# Side-chain preferences of a minibinder against a Paenibacillaceae virion protein

A phenylalanine on a β-strand lies at the heart of the site examined here, with tyrosines, aliphatic side chains and charged loops and strands around it. The target is a low copy number virion structural protein from Paenibacillaceae, and the binder is a 66-residue minibinder with two helices. All structures are computed models, so every effect on binding is a prediction rather than a measurement.

Target sequence: MLSRYLVGGRLDPPFYPTKTRPCIASRRVDIDGLRSLEGKRTVTDTFKISNDLEFFAISIKADVITPADYWSLVVDENVIVNHVYCKDYSEGLYFQVAHPVKGGREFCFEFYTESADRKRIEVSYYFLTDPNVTLRLNGITNQSYDPISLPDRV

Starting binder sequence: SIVIDSEDEKRKLKKALRHIGRNIRRNQRILAKYGKKDPKIKAEAEQIYAFNKRIAAIIEEALAEQ

Computed backbone of the complex, before any changes:
């Protein structure tokens, strides 16, 4: 398969980029540390974009990466990335084509880990926008634990 | 005009150019190996090549204005 990152029919017009200004937006996603040696957790960061854009890459930088760490990305209800292990794609994903996304649509980033480590994660989204656009991201980060994995059962 | 307003964004865009270059070379190899054998693979690889060439040009222009 030539373009495993073209979920959602990215070969339809406009396949060729129509925006001319690169813009990188970064969001911080923090994962709490636990007292135990293990802690299955999922952190989600959900936000909406303020303007039409063309989404062409994503990179993740974390202070601590463990072998089971993986992430997913859903854009406008389309799964763009499903369970990419941090150890396998340390510099992120650079899509072979862009995903056009209208302003007001939602990005949902999900990070999974099995370690108890506290993690500081920076997620950078690489866009093309129209000139003179000030992009705004409104979002919420949530963390949930696997109940069977809760570390401090008294 | 297009403005890059931080050294961090400049560094990230330069890294993106390296990866876009890998996409270009990968699709050139696919065309060389499979392009005559499969018209669907040829069409897809040519479209991906054109996309990556265009986005690289956009990024290079933005970096050059620094």
């Amino acid at each position: 398969m030539l373009s495993r990152y073209l979920v959602g029919g990215r070969l339809d017009p406009p396949f060729y980029p129509t925006k001319t200004r690169p813009c990188i937006a970064s969001r911080r996603v923090d994962i709490d540390g636990l007292r135990s040696l293990e802690g299955k957790r999922t952190v989600t960061d959900t936000f909406k974009i303020s303007n039409d854009l063309e989404f062409f890459a994503i990179s993740i930088k974390a202070d601590v990466i463990t072998p089971a760490d993986y992430w997913s990305l859903v854009v406008d209800e389309n799964v763009i990335v499903n369970h990419v292990y941090c150890k396998d794609y340390s510099e992120g994903l650079y899509f072979q084509v862009a995903h056009p996304v209208k302003g007001g649509r939602e990005f949902c980033f999900e990070f999974y880990t099995e370690s108890a480590d506290r993690k500081r994660i920076e997620v950078s989204y690489y866009f093309l926008t129209d000139p003179n656009v000030t992009l705004r991201l409104n979002g919420i980060t949530n963390q949930s634990y696997d109940p069977i994995s809760l570390p401090d059962r008294v | 005009s297009i403005v890059i307003d931080s050294e961090d964004e400049k560094r990230k865009l330069k890294k993106a150019l390296r990866h876009i270059g890998r996409n270009i070379r990968r699709n050139q190899r696919i065309l060389a190996k499979y392009g005559k054998k499969d018209p669907k693979i040829k069409a897809e690889a040519e479209q991906i090549y054109a996309f990556n060439k265009r986005i690289a040009a956009i990024i290079e222009e933005a970096l050059a204005e620094q």

Initially, binder helix 1 lies against target Ile24, Tyr94 and Tyr126, while helix 2 covers target Phe56, Leu128 and neighboring loops. Each variant is built on and compared with the incumbent, the best design so far.

## Variant 1

The helix 2 change p.Phe51Asn raises computed binding. Binder Phe51 rests among target Phe15, Pro17 and Gln96 to Ala98. Asparagine still touches target Pro17 and Val97, and adds hydrogen bonds to the backbone of Phe15 and Ala98. These loops appear to suit a compact polar partner better than a ring. The variant becomes the incumbent.

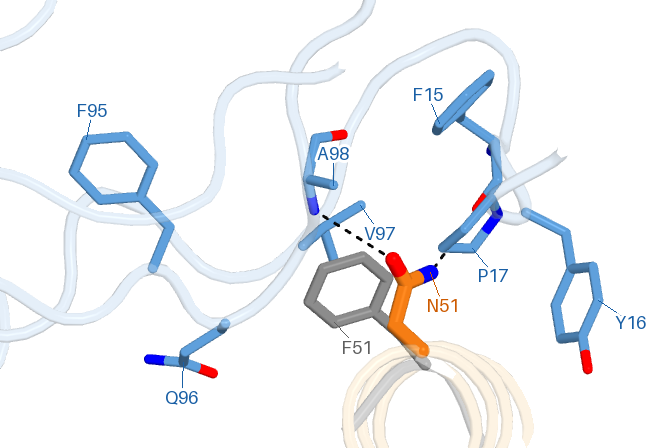
The change p.Phe51Asn, old side chain gray and new orange, with target Phe15, Pro17, Val97 and Ala98 in blue. These views use one predicted model apiece and draw its polar contacts as dashes; a bond that most other predictions lack is treated as absent in the text.

## Variant 2

Together, p.Ile2Thr, p.Asn51Trp and p.Ala62Leu are predicted to be deleterious. Binder Trp51 reaches target Tyr16 and Phe56 but gives up the backbone hydrogen bonds. Binder position 2 stays unengaged, and position 62 keeps touching target Pro22. Losing the asparagine is the likeliest cause, though it is not isolated here.

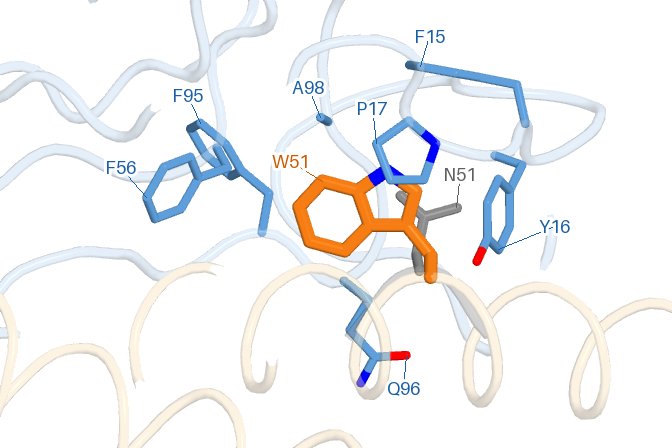
The change p.Asn51Trp among target Tyr16, Pro17, Phe56 and Ala98.

## Variant 3

With p.Asp5Tyr and p.Ile58Leu, computed binding goes up. In the binder's N-terminal loop, Asp5 has no stable partner, whereas tyrosine lies against target Pro22 and hydrogen-bonds to its backbone. On helix 2, Leu58 keeps only target Leu128, releasing Thr20 to Pro22. The binder also shifts, pairing its Lys15 with target Glu91. The new loop anchor plausibly helps, but neither change is tested alone. Both carry forward.

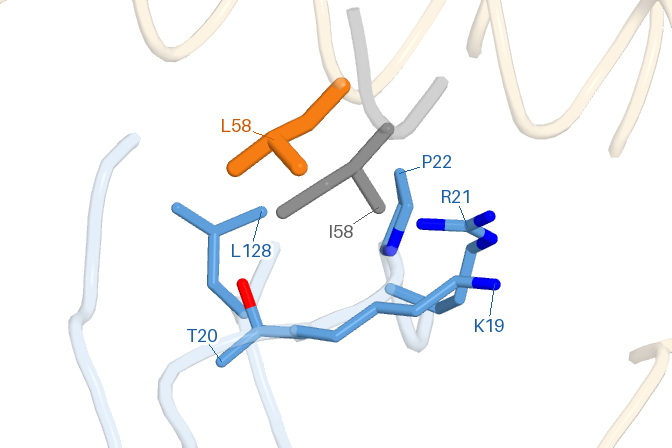
The change p.Ile58Leu near target Thr20, Pro22 and Leu128.

## Variant 4

The change p.Glu44Gln is predicted to be neutral. Removing this helix 2 charge breaks a salt bridge with target Arg4, and glutamine finds no lasting replacement, which suggests that the bridge contributes little.

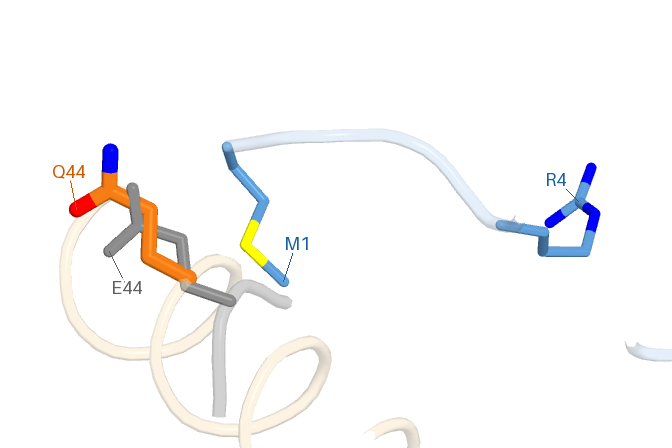
The change p.Glu44Gln with target Met1 and Arg4.

## Variant 5

Computed binding holds about level with p.Ser1Arg, p.Glu44Ser and p.Arg54Ile. Binder position 54 trades a salt bridge with target Glu54 for nonpolar contact with Pro17. Binder Ser44 touches target Arg10 in place of the Arg4 bridge, and binder Arg1 has no settled partner. The incumbent stays.

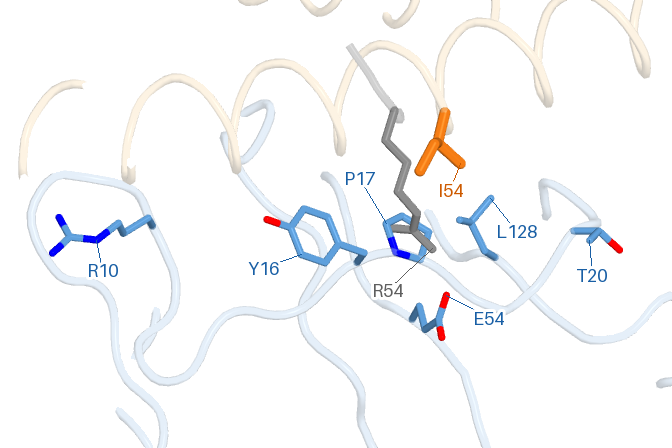
The change p.Arg54Ile beside target Tyr16, Pro17 and Glu54.

## Variant 6

The pair p.Leu13Phe and p.Gln47Tyr is predicted to be neutral. On helix 1, Phe13 keeps leucine's contacts with target Pro22 and Ile24 and adds Cys23 and Tyr126. Binder position 47, previously free, meets target Leu11, Pro14 and Val97. The broader packing brings no net gain, and neither change is kept.

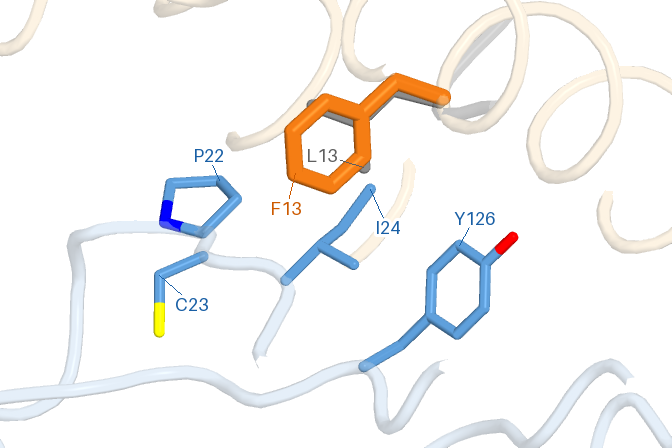
The change p.Leu13Phe with target Pro22, Cys23, Ile24 and Tyr126.

## Variant 7

Computed binding goes down with p.Ala16Leu. The alanine methyl on helix 1 sits against target Tyr94 and Tyr126. Leucine extends to target Phe56 and Ala57, but the binder moves, and its Tyr5 and Leu13 lose their packing against target Pro22. A small residue probably lets this helix seat closely.

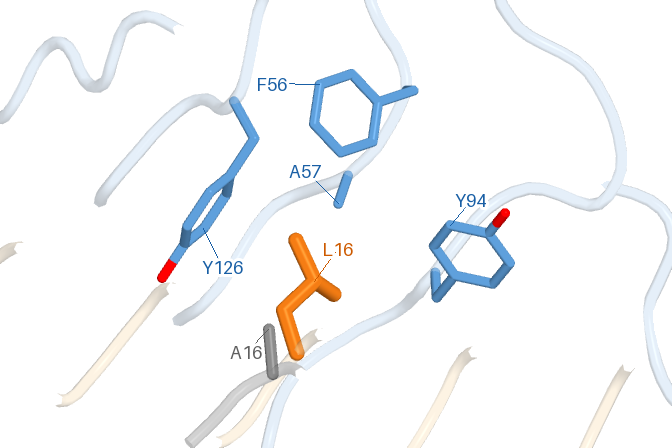
The change p.Ala16Leu among target Phe56, Ala57, Tyr94 and Tyr126.

## Variant 8

Combining p.Lys15Arg, p.His19Phe and p.Asn27Gly on helix 1 leaves computed binding about the same. Arginine preserves the salt bridge to target Glu91, and phenylalanine, like histidine, lies against target Glu91 and Tyr94. Glycine forfeits a hydrogen bond to target Gln96. Conserving both the charge and a ring may explain the tolerance.

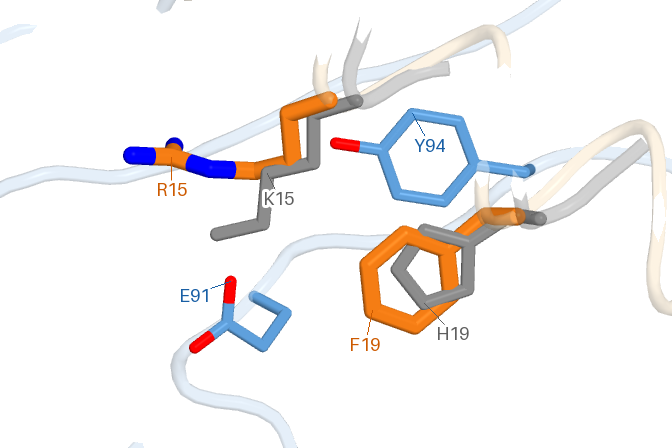
The changes p.His19Phe and p.Lys15Arg beside target Glu91 and Tyr94.

## Variant 9

On its own, p.Glu9Leu is predicted to be deleterious. Both side chains touch target Ile24, although binder Tyr5 loses its packing against target Pro22. That loss also occurs without penalty in variant 6, so the contacts do not explain the decline.

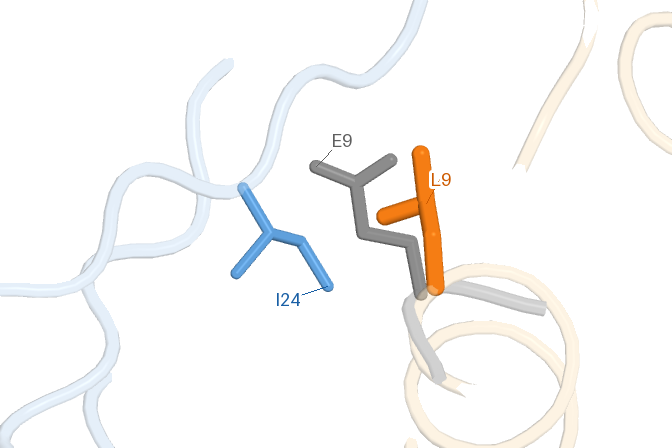
The change p.Glu9Leu next to target Ile24.

## Variant 10

The set p.Glu9Arg, p.Ile20Phe and p.Ile48Met has little effect on computed binding. Binder Arg9 leaves target Ile24 and hydrogen-bonds to the Pro22 backbone, which binder Tyr5 releases as the pose shifts. Binder Phe20 adds target Tyr94 to the existing Phe56 contact, and binder Met48 stays on target Gln96. Gains and losses may cancel.

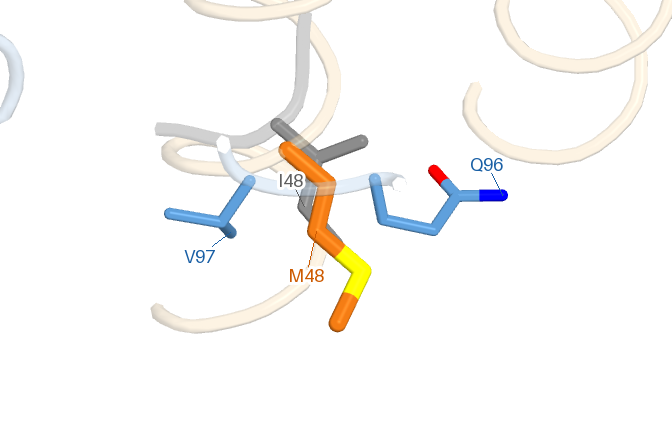
The change p.Ile48Met with target Gln96 and Val97.

## Variant 11

The helix 2 change p.Ile59Tyr lowers computed binding. Tyrosine touches target Pro22 and Phe56, as isoleucine does, but the binder repositions and its Arg54 loses the salt bridge with target Glu54. This hydrophobic patch seems to accommodate a branched aliphatic group more readily than a large ring with a polar tip.

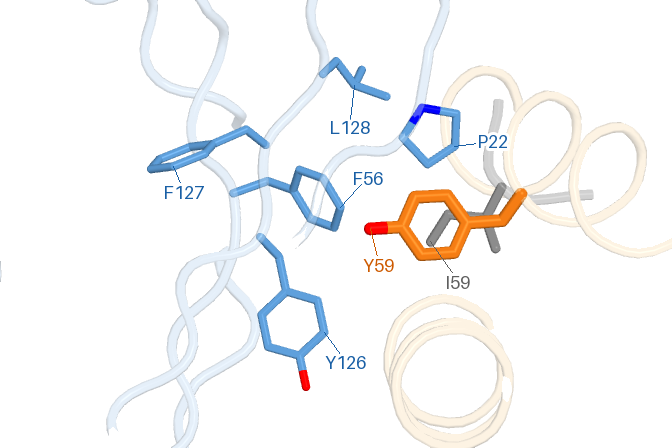
The change p.Ile59Tyr among target Pro22, Phe56, Tyr126 and Leu128.

## Variant 12

A variant carrying p.Ser1Leu, p.His19Leu and p.Gln47Met is predicted to be deleterious. Binder Leu1 and Met47 only graze the target, while Leu19 remains against target Glu91 and Tyr94 in an altered pose. Since phenylalanine is tolerated at position 19, losing the ring may matter, but the effects cannot be separated.

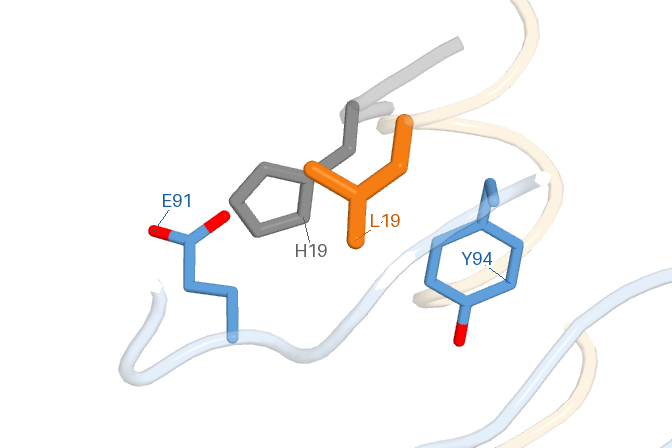
The change p.His19Leu beside target Glu91 and Tyr94.

## Variant 13

Computed binding is essentially unchanged by p.Glu61Tyr. The glutamate, late in helix 2, forms a salt bridge with target Arg21, whereas tyrosine makes no persistent contact and the pose shifts. This bridge appears dispensable.

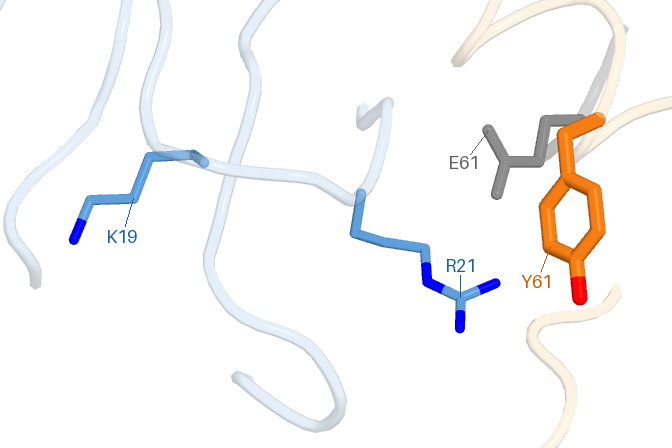
The change p.Glu61Tyr with target Lys19 and Arg21.

## Variant 14

Shortening an acidic side chain through p.Glu44Asp is predicted to be neutral. Aspartate keeps the charge but loses the salt bridge to target Arg4, again suggesting that little depends on this pairing.

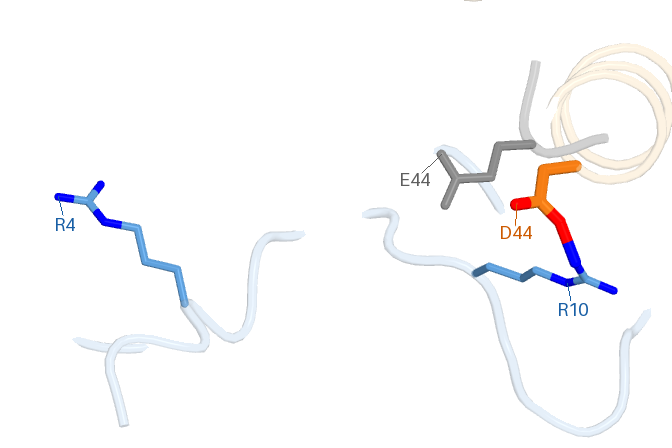
The change p.Glu44Asp with target Arg4 and Arg10.

## Variant 15

With p.Glu9Gln, p.Glu44Asp and p.Asn52His, computed binding stays near the incumbent's. Binder His52 hydrogen-bonds to the backbone of target Phe95 and Gln96, which asparagine only brushes. Binder Gln9 adds a bond to the target Ile24 backbone, and binder Asp44 pairs with target Arg10 instead of Arg4. The pose moves, and lost packing at target Pro22 may offset these polar gains.

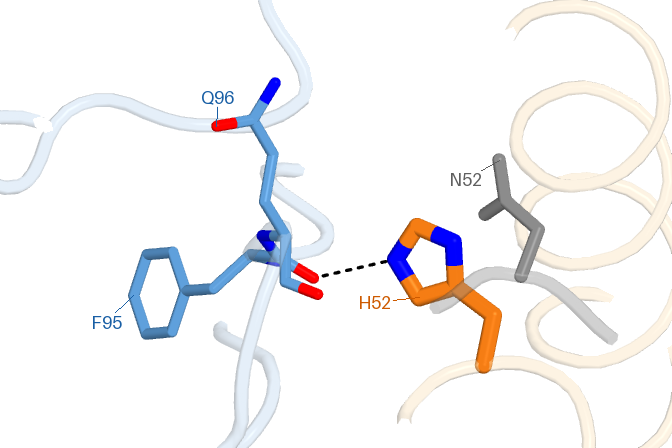
The change p.Asn52His next to target Phe95 and Gln96.

## Variant 16

The combination of p.Ile20Gln, p.Arg26Gln and p.Glu44His is predicted to be neutral. Binder Gln20 loosens isoleucine's contact with target Phe56, while binder Gln26 gains a hydrogen bond to target Gln96. Histidine exchanges the bridge to target Arg4 for packing against Leu11 and Pro14. These additions may compensate for the reduced hydrophobic contact.

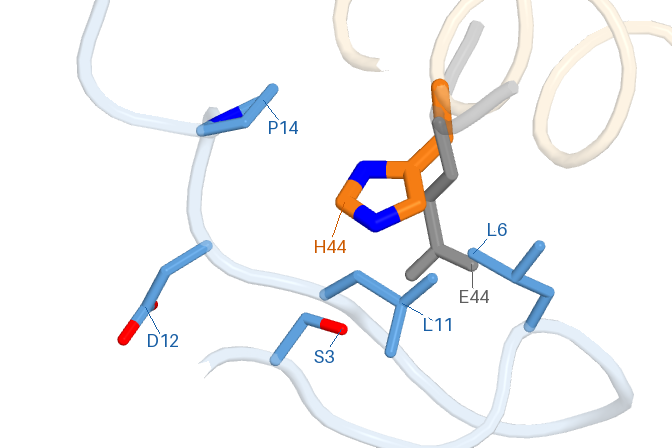
The change p.Glu44His near target Leu6, Leu11 and Pro14, with the old binder superimposed on the new pose.

## Variant 17

Near the binder's C-terminus, p.Glu65Trp leaves computed binding about level. A salt bridge to target Arg21 disappears, and tryptophan finds no stable resting place. As with binder Glu61, this charge pair seems individually expendable.

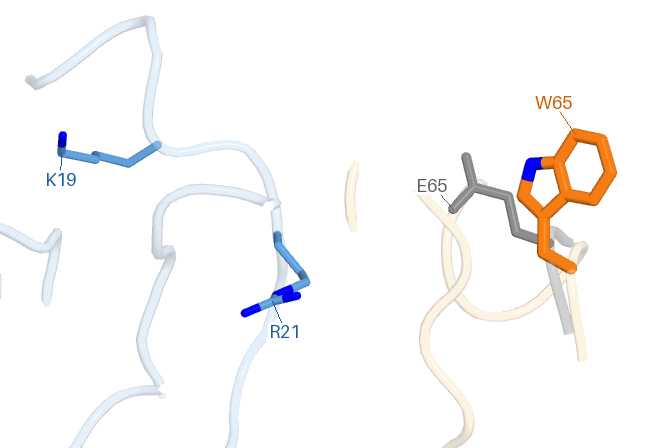
The change p.Glu65Trp with target Lys19 and Arg21.

## Variant 18

Computed binding falls with p.Leu13Ile, p.Arg54Asp and p.Glu61His. Binder Ile13 keeps target Ile24 and swaps Pro22 for Tyr126, while the other changes remove salt bridges to target Glu54 and Arg21. Each bridge is lost without penalty in an earlier variant, so repulsion between binder Asp54 and target Glu54 is a plausible cause, as is the combined loss. The design from variant 3 remains the incumbent.

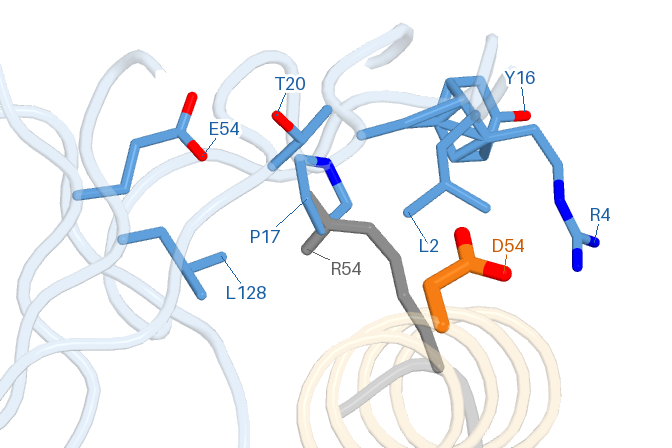
The change p.Arg54Asp near target Tyr16, Pro17 and Glu54.

## Variant 19

Together, p.Lys15Ile, p.Gln47Tyr and p.Leu58Ile are predicted to be beneficial. Binder Ile15 lies against target Glu91, whose salt bridge passes from binder Lys15 to Arg18. Binder position 47, unengaged as glutamine, now meets target Tyr5 and Val97. Restored binder Ile58 touches target Thr20 and Pro22 as well as Leu128. Wider packing with the charge pairing preserved may explain the gain, but no single change can be credited, and Tyr47 also appears in neutral variant 6. All three are kept.

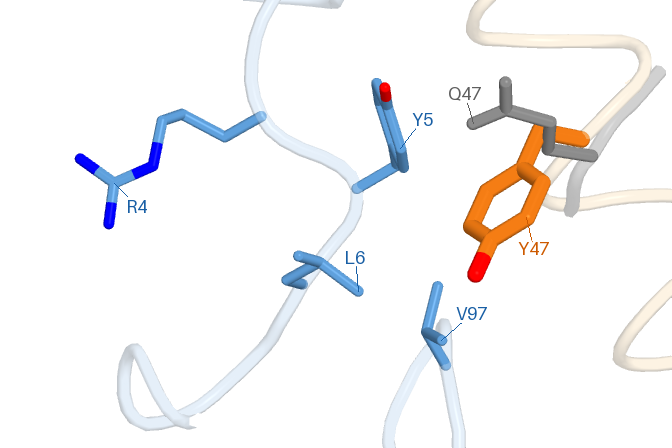
The change p.Gln47Tyr among target Arg4, Tyr5, Leu6 and Val97.

## The resulting design

Variant 19 is the best overall, with computed binding far above that of the start and a confidently predicted interface. It carries p.Asp5Tyr, p.Lys15Ile, p.Gln47Tyr and p.Phe51Asn, with position 58 back at isoleucine.

Final binder sequence: SIVIYSEDEKRKLKIALRHIGRNIRRNQRILAKYGKKDPKIKAEAEYIYANNKRIAAIIEEALAEQ

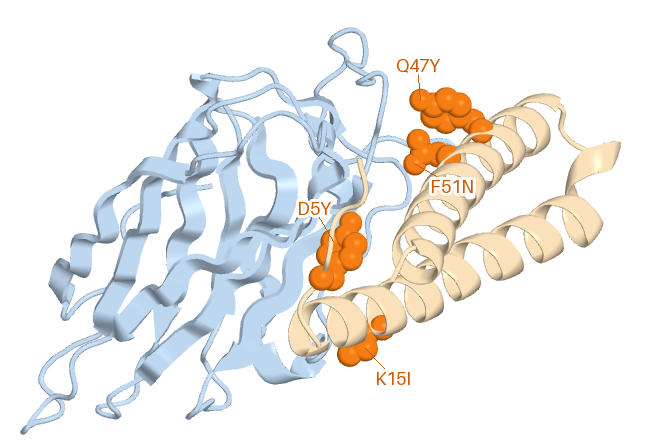
The final complex, with the target pale blue, the binder pale orange and side chains that differ from the start as orange spheres.

## What the target wants from a binder

The predictions favor a closely fitted, largely aliphatic core. Binder Ile20, Ile55 and Ile59 cover target Phe56, while binder Leu13, Ile58 and Ala62 surround target Pro22. The clearest preferences are for a small residue at binder position 16, against target Tyr94 and Tyr126, and for isoleucine over tyrosine at position 59.

Around this core, the best-supported feature is a compact hydrogen-bonding side chain at binder position 51, facing the backbone of target Ala98. Binder Tyr5, Ile15 and Tyr47 are favored only as parts of combinations. A ring at position 19 and a polar residue at position 9 appear worth retaining. Binder Lys12 pairs with target Glu122, although its contribution is untested.

The models disfavor added bulk at binder positions 16 and 59, large aromatics at 51, leucine at 9 and possibly an acid at 54. Salt bridges from positions 44, 61 and 65 appear individually optional, and extra contacts alone do not reliably raise computed binding.